Scientist: The target is a putative zinc ribbon domain-containing protein from Methanobrevibacter.

Target sequence: MGFCNSCGRPMGRNDYGTNEDGSPNQDYCKDCFQNGEFTEPDITINEMIIRNAERMLRRNRDLREEEATGILCNFLPNLKRWNPNPDDEIEDEDEPVRGYRGGF

Starting minibinder: MLEALRKALAEFMESDDPEIGRYVARELIRIAEEVRKSGDKELIREYREILKEFYGELWYLILKKEENQ

This is the structural model for those sequences.
């Protein structure tokens, strides 16, 4: 299951954002990325965490607020948009160290 | 090192038991700082794999429920 590298939601075939040329962007969903640009360029990771925790809680009544927020706090910082070292996050298997810098 | 957590995640994924899911979530949150501070690359990688798999299962369950409504 692939996830948006901005908000963390799952992406199906019709959920991809669009590059400037209209082609599908493989990293970000259509809510986060349109026409080559982030739809909310000024949103902070904390705001994204809070908003997405609320969205999850409305749909998953088995979790409490601190559980949803805490999982997102540990998951989102690893995504390309929020990772302070984006060049080497996932595709460089010679240096697995990057995982712990990225957010948890 | 994370054997109990992996077993709990596997049980959650097989059963969809919300109490197991809450246990896995609380454990992932509780140990996060300790794992990060350990500097143990293999432990950090293992933690991240468990977190990603659990996160995916949470969304899978949400989407599955929405299909049944």
């Amino acid at each position: 299951m692939g996830f948006c590298n901005s908000c963390g939601r799952p992406m199906g075939r019709n959920d991809y954002g669009t590059n400037e040329d209209g082609s599908p962007n493989q990293d970000y969903c259509k809510d986060c990325f349109q026409n080559g640009e982030f739809t909310e360029p000024d949103i902070t990771i904390n705001e994204m965490i809070i908003r997405n925790a609320e969205r999850m809680l409305r749909r998953n009544r088995d979790l409490r607020e601190e559980e949803a927020t805490g999982i997102l706090c540990n998951f989102l910082p690893n995504l390309k948009r929020w990772n302070p070292n984006p060049d080497d996050e996932i595709e460089d298997e010679d240096e697995p160290v990057r995982g712990y810098r990225g957010g948890f | 090192m994370l054997e109990a957590l992996r077993k709990a995640l596997a049980e959650f994924m097989e059963s969809d038991d919300p109490e197991i899911g809450r246990y896995v979530a609380r454990e992932l949150i509780r140990i996060a700082e300790e794992v990060r501070k350990s500097g143990d690359k293999e432990l950090i990688r293992e933690y991240r794999e468990i977190l990603k798999e659990f996160y995916g299962e949470l969304w899978y369950l949400i989407l599955k429920k929405e299909e049944n409504q």

Colleague: Every structure and change in binding described here is predicted rather than measured.

Scientist: What does the binder mutation p.Leu61Gln do?

Colleague: Leu61, in helix 3, has no steady contact with the target. The mutation is computed to be strongly unfavorable. No reliable binding pose emerges, which the contacts do not explain. The starting design remains the template, meaning the best design so far.

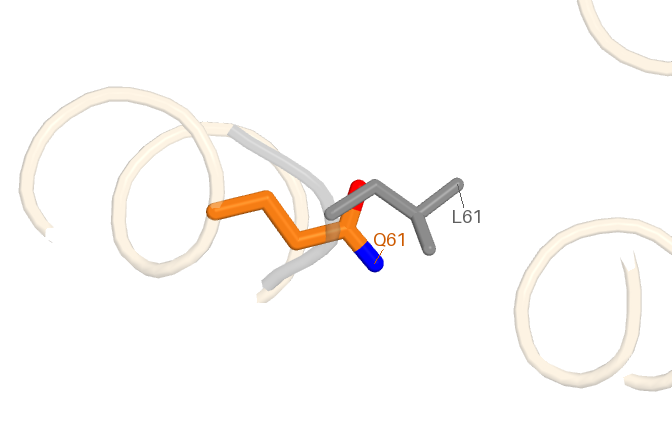
Binder p.Leu61Gln, with the old side chain gray and the new one orange; target residues, blue in close-ups, are too distant to appear here. Throughout, dashed lines are the polar contacts of just the one model drawn; the text goes by what most predictions agree on, which may be fewer bonds.

Scientist: What about p.Arg22Met, p.Arg36Met, p.Arg48Lys and p.Trp59Arg together?

Colleague: In helix 2, Arg22 forms a salt bridge with target Glu67, and Arg36 has no stable partner. In helix 3, Arg48 grazes the target, while Trp59 rests on target Pro10 and Met56. Predicted affinity falls sharply, and the placement becomes uncertain. Losing a salt bridge and putting charge on a nonpolar patch could both contribute.

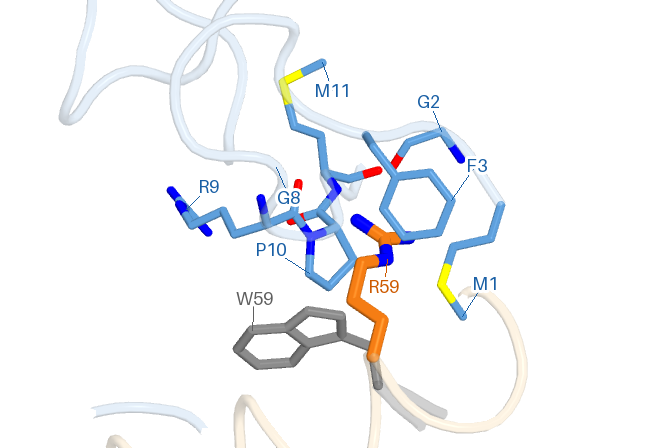
Binder p.Trp59Arg, overlaid on the template's pose, near target Phe3, Arg9 and Pro10.

Scientist: And p.Glu67Leu?

Colleague: The binder's own Glu67, in helix 3, makes no lasting target contact. This step is computed to be very unfavorable. It yields no dependable pose, for no evident reason at the interface.

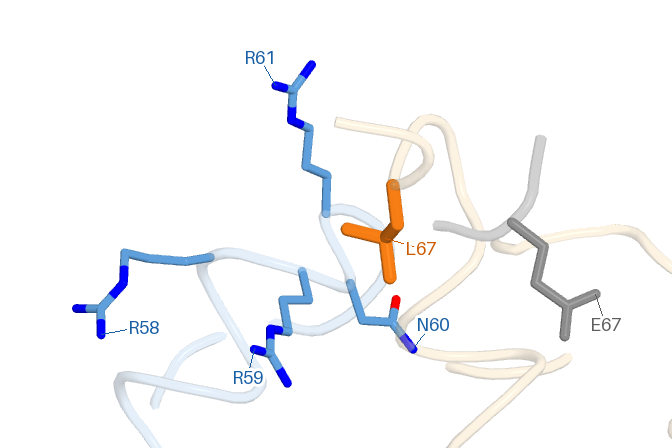
Binder p.Glu67Leu, overlaid on the template's pose, near target Arg58, Arg59, Asn60 and Arg61.

Scientist: Suppose we combine p.Arg36Tyr, p.Arg48Val, p.Leu58Ser and p.Trp59Phe?

Colleague: The arginines make little or no contact, but Leu58 lies against target Met56 and Leu63, next to binder Trp59. There is a large fall in predicted affinity, with no trustworthy pose. Shrinking two neighboring hydrophobic side chains probably removes useful packing.

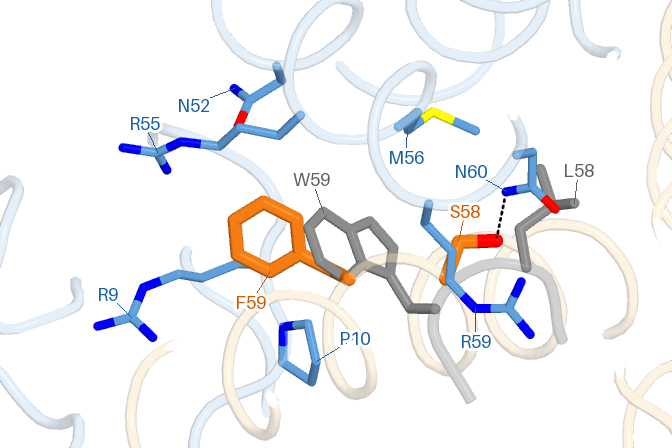
Binder p.Trp59Phe and p.Leu58Ser near target Pro10, Met56 and Arg59.

Scientist: How do p.Asp16Gly, p.Lys37Arg, p.Arg48Lys and p.Lys52Met fare?

Colleague: Asp16 in a loop and Lys37 in helix 2 have no steady partners. In helix 3, Arg48 brushes target Asn78 and Glu89, and Lys52 meets target Phe75. Predicted affinity rises, and this becomes the template. Lys48 now packs against target Asn78, while Met52 keeps the Phe75 contact. Uncharged methionine may suit that aromatic surface better, though no single mutation can take the credit.

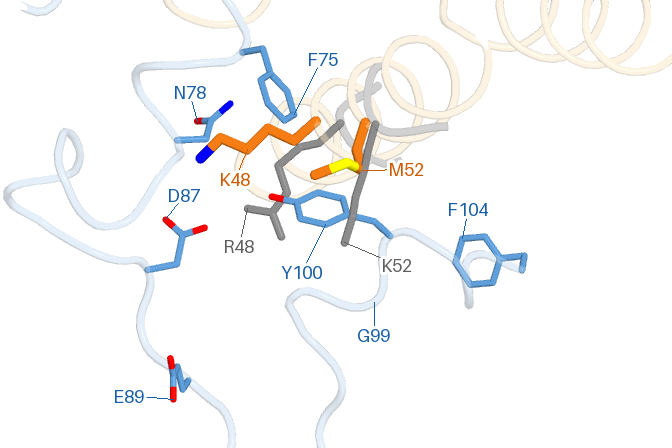
Binder p.Arg48Lys and p.Lys52Met near target Phe75, Asn78 and Glu89.

Scientist: What happens with p.Arg26His, p.Ile29Met and p.Tyr60Val?

Colleague: In helix 2, Arg26 forms a salt bridge with target Glu67, and Ile29 covers target Glu67, Gly70 and Ile71. Tyr60, in helix 3, skims target Met1. The set is computed to be highly unfavorable. Val60 packs against that methionine, but His26 replaces the salt bridge with a hydrogen bond, Met29 misses Ile71, and Leu58 loses target Leu63. Weaker charge pairing and poorer packing are plausible causes.

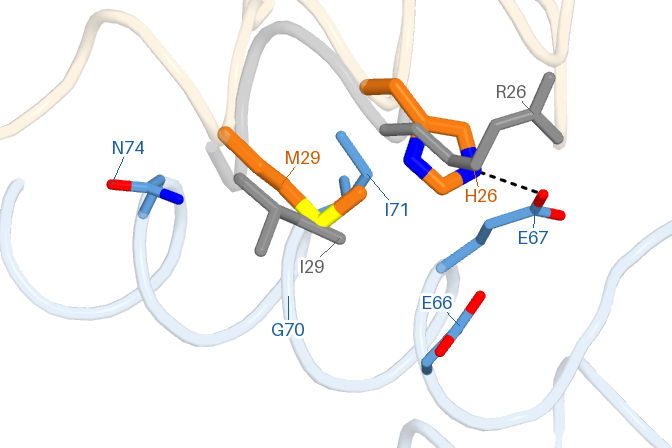
Binder p.Ile29Met and p.Arg26His near target Glu67, Gly70 and Ile71.

Scientist: And p.Ala25Leu, p.Leu28Met, p.Ile29Glu and p.Leu58Phe?

Colleague: The first three, in helix 2, all touch target Ile71, while Leu58 touches target Met56 and Leu63. Predicted affinity falls steeply. The binder shifts: Leu25 keeps its partners, Met28 disengages, Glu29 only grazes the surface, and Phe58 trades Met56 for Ile71. A carboxylate probably fits poorly near the target's nonpolar Ile71 and acidic Glu67, and added bulk may contribute.

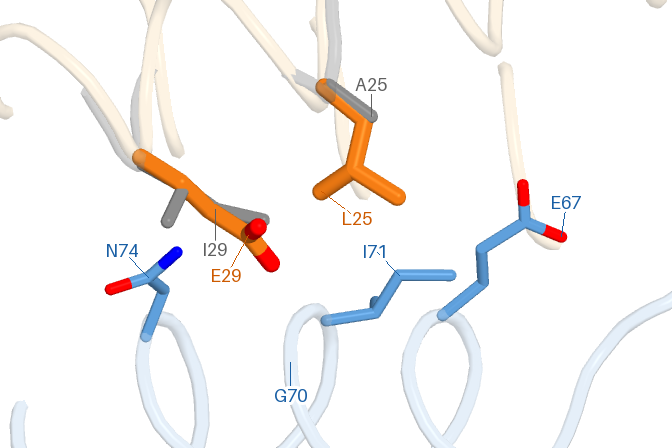
Binder p.Ile29Glu and p.Ala25Leu near target Glu67, Gly70, Ile71 and Asn74, with the template overlaid on the new pose.

Scientist: What comes of p.Lys48His, p.Tyr55Trp and p.Ile62Gln?

Colleague: All lie in helix 3. Lys48 meets target Asn78, and Ile62 meets target Arg59 and Asn60. Tyr55 nestles among target Phe3, Met56, Leu72 and Phe75 and hydrogen-bonds to the target backbone at Gly8. This step is computed to be strongly unfavorable. His48 gains a hydrogen bond to Asn78 and Trp55 keeps the one to Gly8, but Trp55 and Trp59 both lose Phe3, and Gln62 loses Asn60. The larger ring may disturb a site that fits tyrosine.

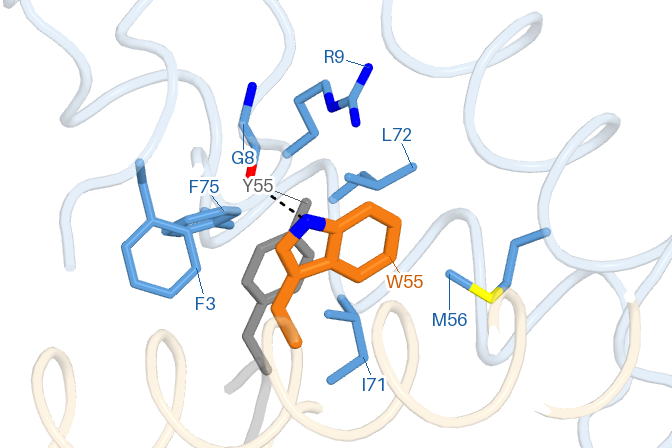
Binder p.Tyr55Trp among target Phe3, Gly8, Met56, Leu72 and Phe75.

Scientist: How about p.Pro18Arg?

Colleague: Pro18, in helix 2, sits against target Asp62. Predicted affinity is essentially unchanged, so the template keeps proline. Arg18 touches the same aspartate without forming a salt bridge, perhaps explaining why the charge adds nothing.

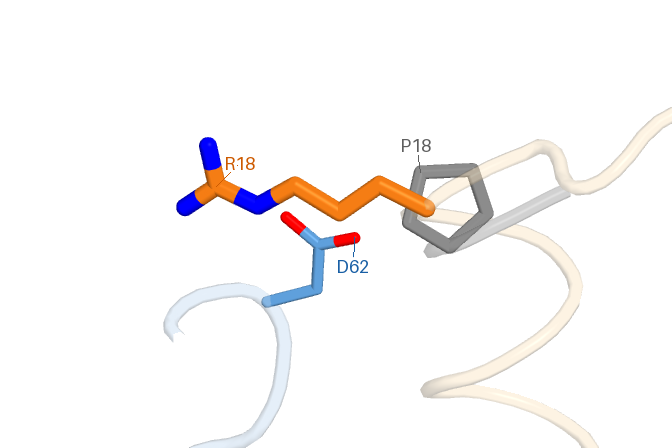
Binder p.Pro18Arg beside target Asp62.

Scientist: What do p.Arg45Met, p.Lys48Leu, p.Glu49Leu and p.Trp59Met do?

Colleague: Arg45 and Glu49, in helix 3, lack steady partners, and Lys48 touches target Asn78. In this template, Trp59 spans target Phe3, Pro10, Met56 and Arg59. Predicted affinity falls a long way. Leu48 contacts target Phe104 instead, and Met59 retains only Met56. A narrow side chain probably cannot cover what the broad indole ring does.

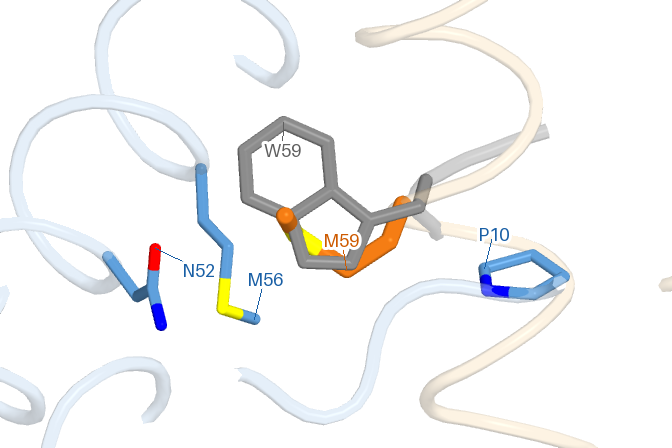
Binder p.Trp59Met near target Pro10, Asn52 and Met56, with the template overlaid on the new pose.

Scientist: And p.Ile29Arg, p.Ala32Thr, p.Leu51His and p.Leu58Ser?

Colleague: Ala32, in helix 2, brushes target Asn74. Leu51, in helix 3, rests on target Ile71, Asn74 and Phe75, while Ile29 and Leu58 help cover target Ile71 and Met56, respectively. The combination is computed to be very unfavorable, and the binder cannot be placed reliably. Making three hydrophobic contact residues polar likely undermines the interface.

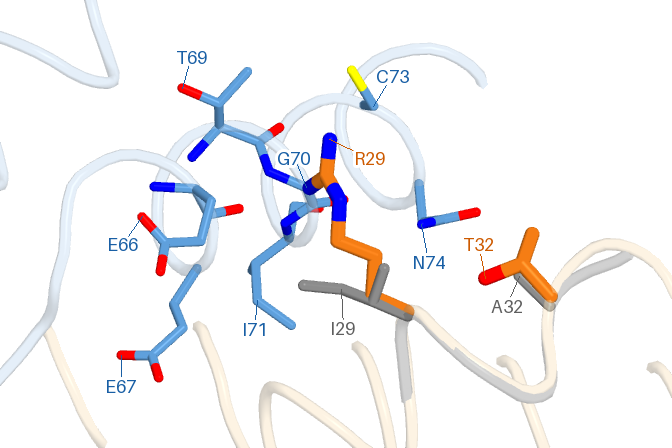
Binder p.Ile29Arg and p.Ala32Thr, overlaid on the template's pose, near target Glu67, Gly70, Ile71 and Asn74.

Scientist: What about p.Arg36Tyr, p.Leu51Ala, p.Phe54Trp and p.Glu66Asp?

Colleague: Here Arg36 hydrogen-bonds to target Asn74. In helix 3, Leu51 and Phe54 share target Ile71, and Glu66 forms a salt bridge with target Arg59. Predicted affinity falls markedly, with no convincing pose. Alanine may leave a gap, tryptophan may crowd its neighbors, and aspartate has less reach, but these effects cannot be separated.

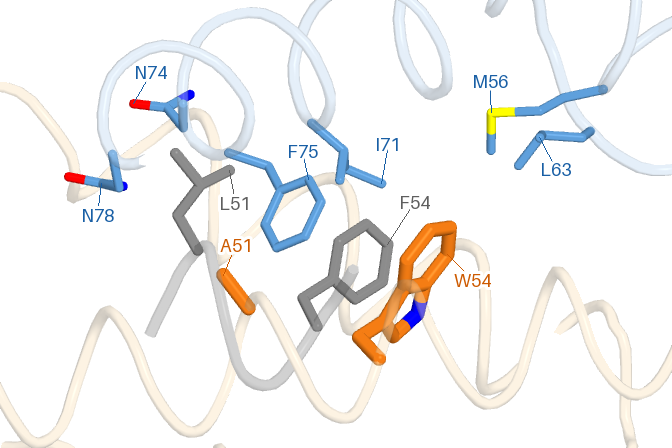
Binder p.Leu51Ala and p.Phe54Trp near target Ile71, Asn74 and Phe75.

Scientist: How do p.Arg45Phe, p.Met52Tyr and p.Trp59Phe turn out?

Colleague: Arg45 has no regular partner, Met52 touches target Phe75, and Trp59 covers the patch around target Pro10 and Met56. The step is computed to be highly unfavorable. Tyr52 adds target Asn78, but Phe59 holds only Pro10, and Ile62 loses target Asn60. Reduced coverage by the smaller ring is a likely contributor.

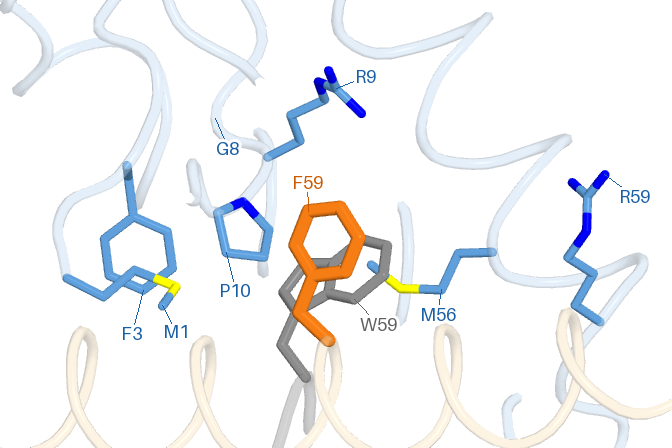
Binder p.Trp59Phe near target Phe3, Pro10, Met56 and Arg59.

Scientist: And p.Trp59Leu alone?

Colleague: The tryptophan again starts against target Phe3, Pro10, Met56 and Arg59. Predicted affinity falls sharply. Leu59 reaches only the first two, and Met52 loses target Phe75. This isolates position 59 and suggests that hydrophobicity is not enough without tryptophan's breadth.

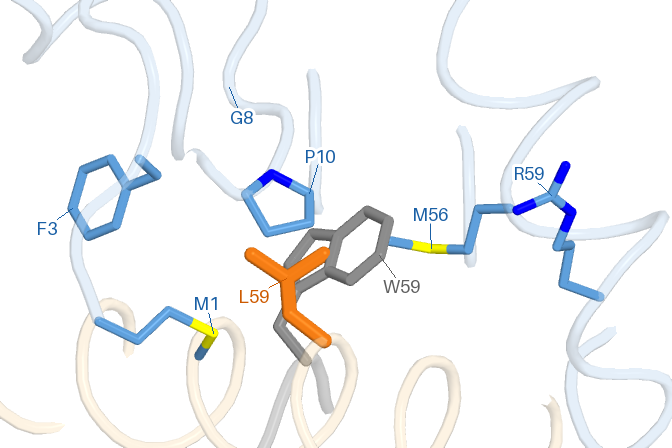
Binder p.Trp59Leu near target Phe3, Pro10, Met56 and Arg59.

Scientist: What does p.Val24Thr do?

Colleague: Val24, in helix 2, makes no steady target contact. The mutation is computed to be favorable and joins the template. Thr24 also stays off the target, but Met52 gains target Phe3. Swapping a methyl for a hydroxyl may subtly adjust the helices, though the contacts give no direct explanation.

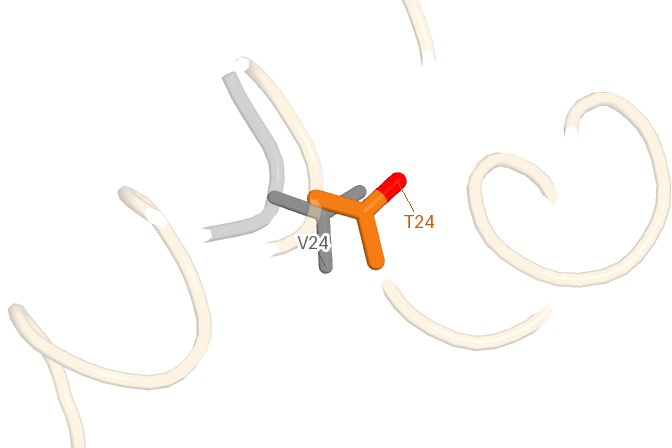
Binder p.Val24Thr, with no target residue near enough to draw.

Scientist: Suppose we make p.Arg26His, p.Leu28Tyr, p.Lys41Asp and p.Ile62Tyr?

Colleague: Arg26 pairs with target Glu67, Leu28 touches target Ile71, and Ile62 meets target Arg59 and Asn60. Lys41, in helix 3, skims the target's acidic stretch from Glu91 to Asp94. A large fall in predicted affinity follows, leaving the pose uncertain. The lost salt bridge, charge repulsion and two bulky rings could each be responsible.

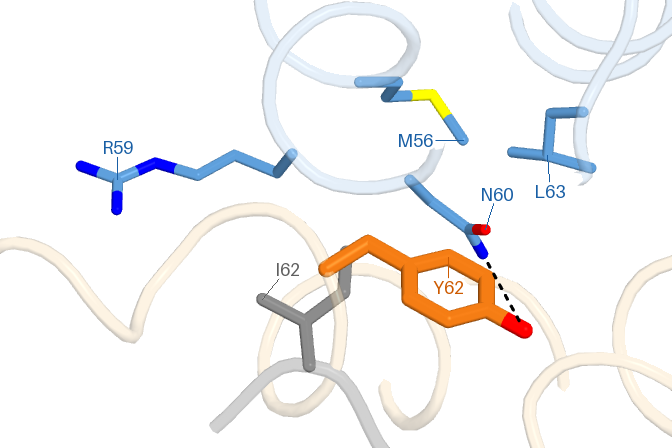
Binder p.Ile62Tyr near target Met56, Arg59, Asn60 and Leu63.

Scientist: What about p.Met1Pro, p.Leu61Gln and p.Glu67Leu?

Colleague: Binder Met1, in the N-terminal loop, has no lasting target contact, and neither do the two helix 3 residues. Predicted affinity rises, and all three enter the template. None of the new residues engages the target, and Met52 loses target Phe3, so the contacts do not explain the gain. Two of these mutations are each computed to be very unfavorable in the starting design, so context seems to matter. Since the template also differs, Pro1 cannot be singled out.

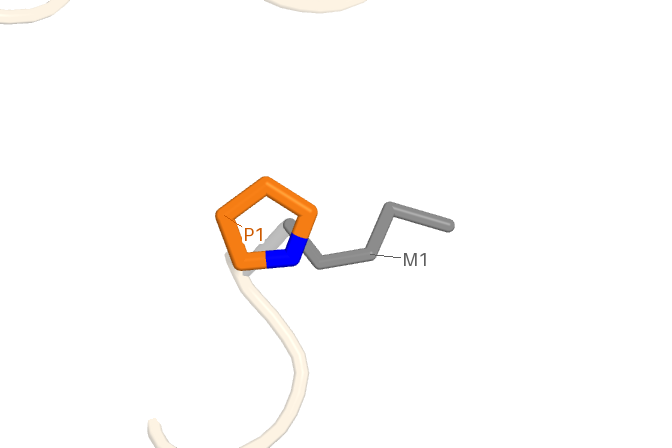
Binder p.Met1Pro, with the preceding template overlaid on the new pose and no target residue near enough to draw.

Scientist: And p.Lys41Val, p.Ile44Tyr and p.Leu58Tyr?

Colleague: In this template's helix 3, Lys41 and Ile44 lack steady partners, while Leu58 lies on target Met56 and Leu63. The set is computed to be strongly unfavorable. The binder moves, Val41 and Tyr44 make only glancing contacts, and Tyr58 loses Met56. A larger ring with a polar tip may fit this nonpolar site poorly.

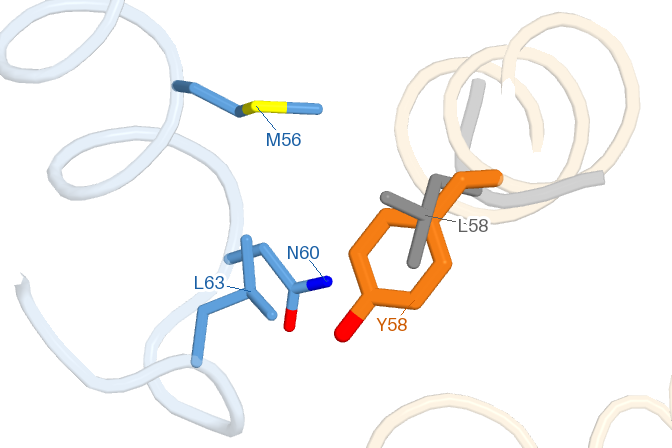
Binder p.Leu58Tyr near target Met56, Asn60 and Leu63.

Scientist: Which design is best overall?

Colleague: It carries p.Met1Pro, p.Asp16Gly, p.Val24Thr, p.Lys37Arg, p.Arg48Lys, p.Lys52Met, p.Leu61Gln and p.Glu67Leu. Its predicted binding is far better than the starting design's, and its interface is modelled with confidence.

Final sequence: PLEALRKALAEFMESGDPEIGRYTARELIRIAEEVRRSGDKELIREYKEILMEFYGELWYQILKKELNQ

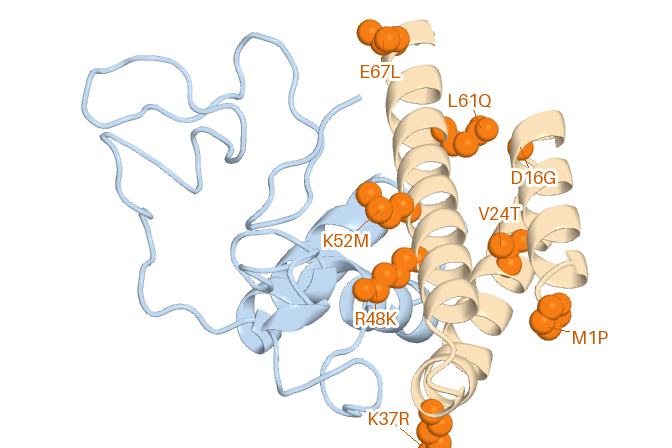
The final complex, with the target pale blue, the binder pale orange and side chains that differ from the start as orange spheres.

Scientist: So what does this target want from a binder?

Colleague: The predictions favor a closely fitted hydrophobic face across helices 2 and 3. The clearest case is binder Trp59, whose broad ring covers target Phe3, Pro10, Met56 and Arg59. Nearby, they favor Tyr55 for aromatic packing and a hydrogen bond to target Gly8, a medium aliphatic Leu58 against target Met56 and Leu63, and Ile62 against target Arg59 and Asn60. Binder Ala25, Leu28, Ile29, Leu51 and Phe54 give target Ile71 nonpolar surroundings, while Met52 and Lys48 extend the face to target Phe75 and Asn78. At the edges, the favored designs keep complementary charges: Arg22 and Arg26 for target Glu67, and Glu66 for target Arg59.

The predictions disfavor shrinking Trp59, making the hydrophobic face polar or bulkier, and giving up those salt bridges, although the last two lessons rest on grouped mutations. They also favor some changes away from the interface, whose effects can depend on the rest of the sequence.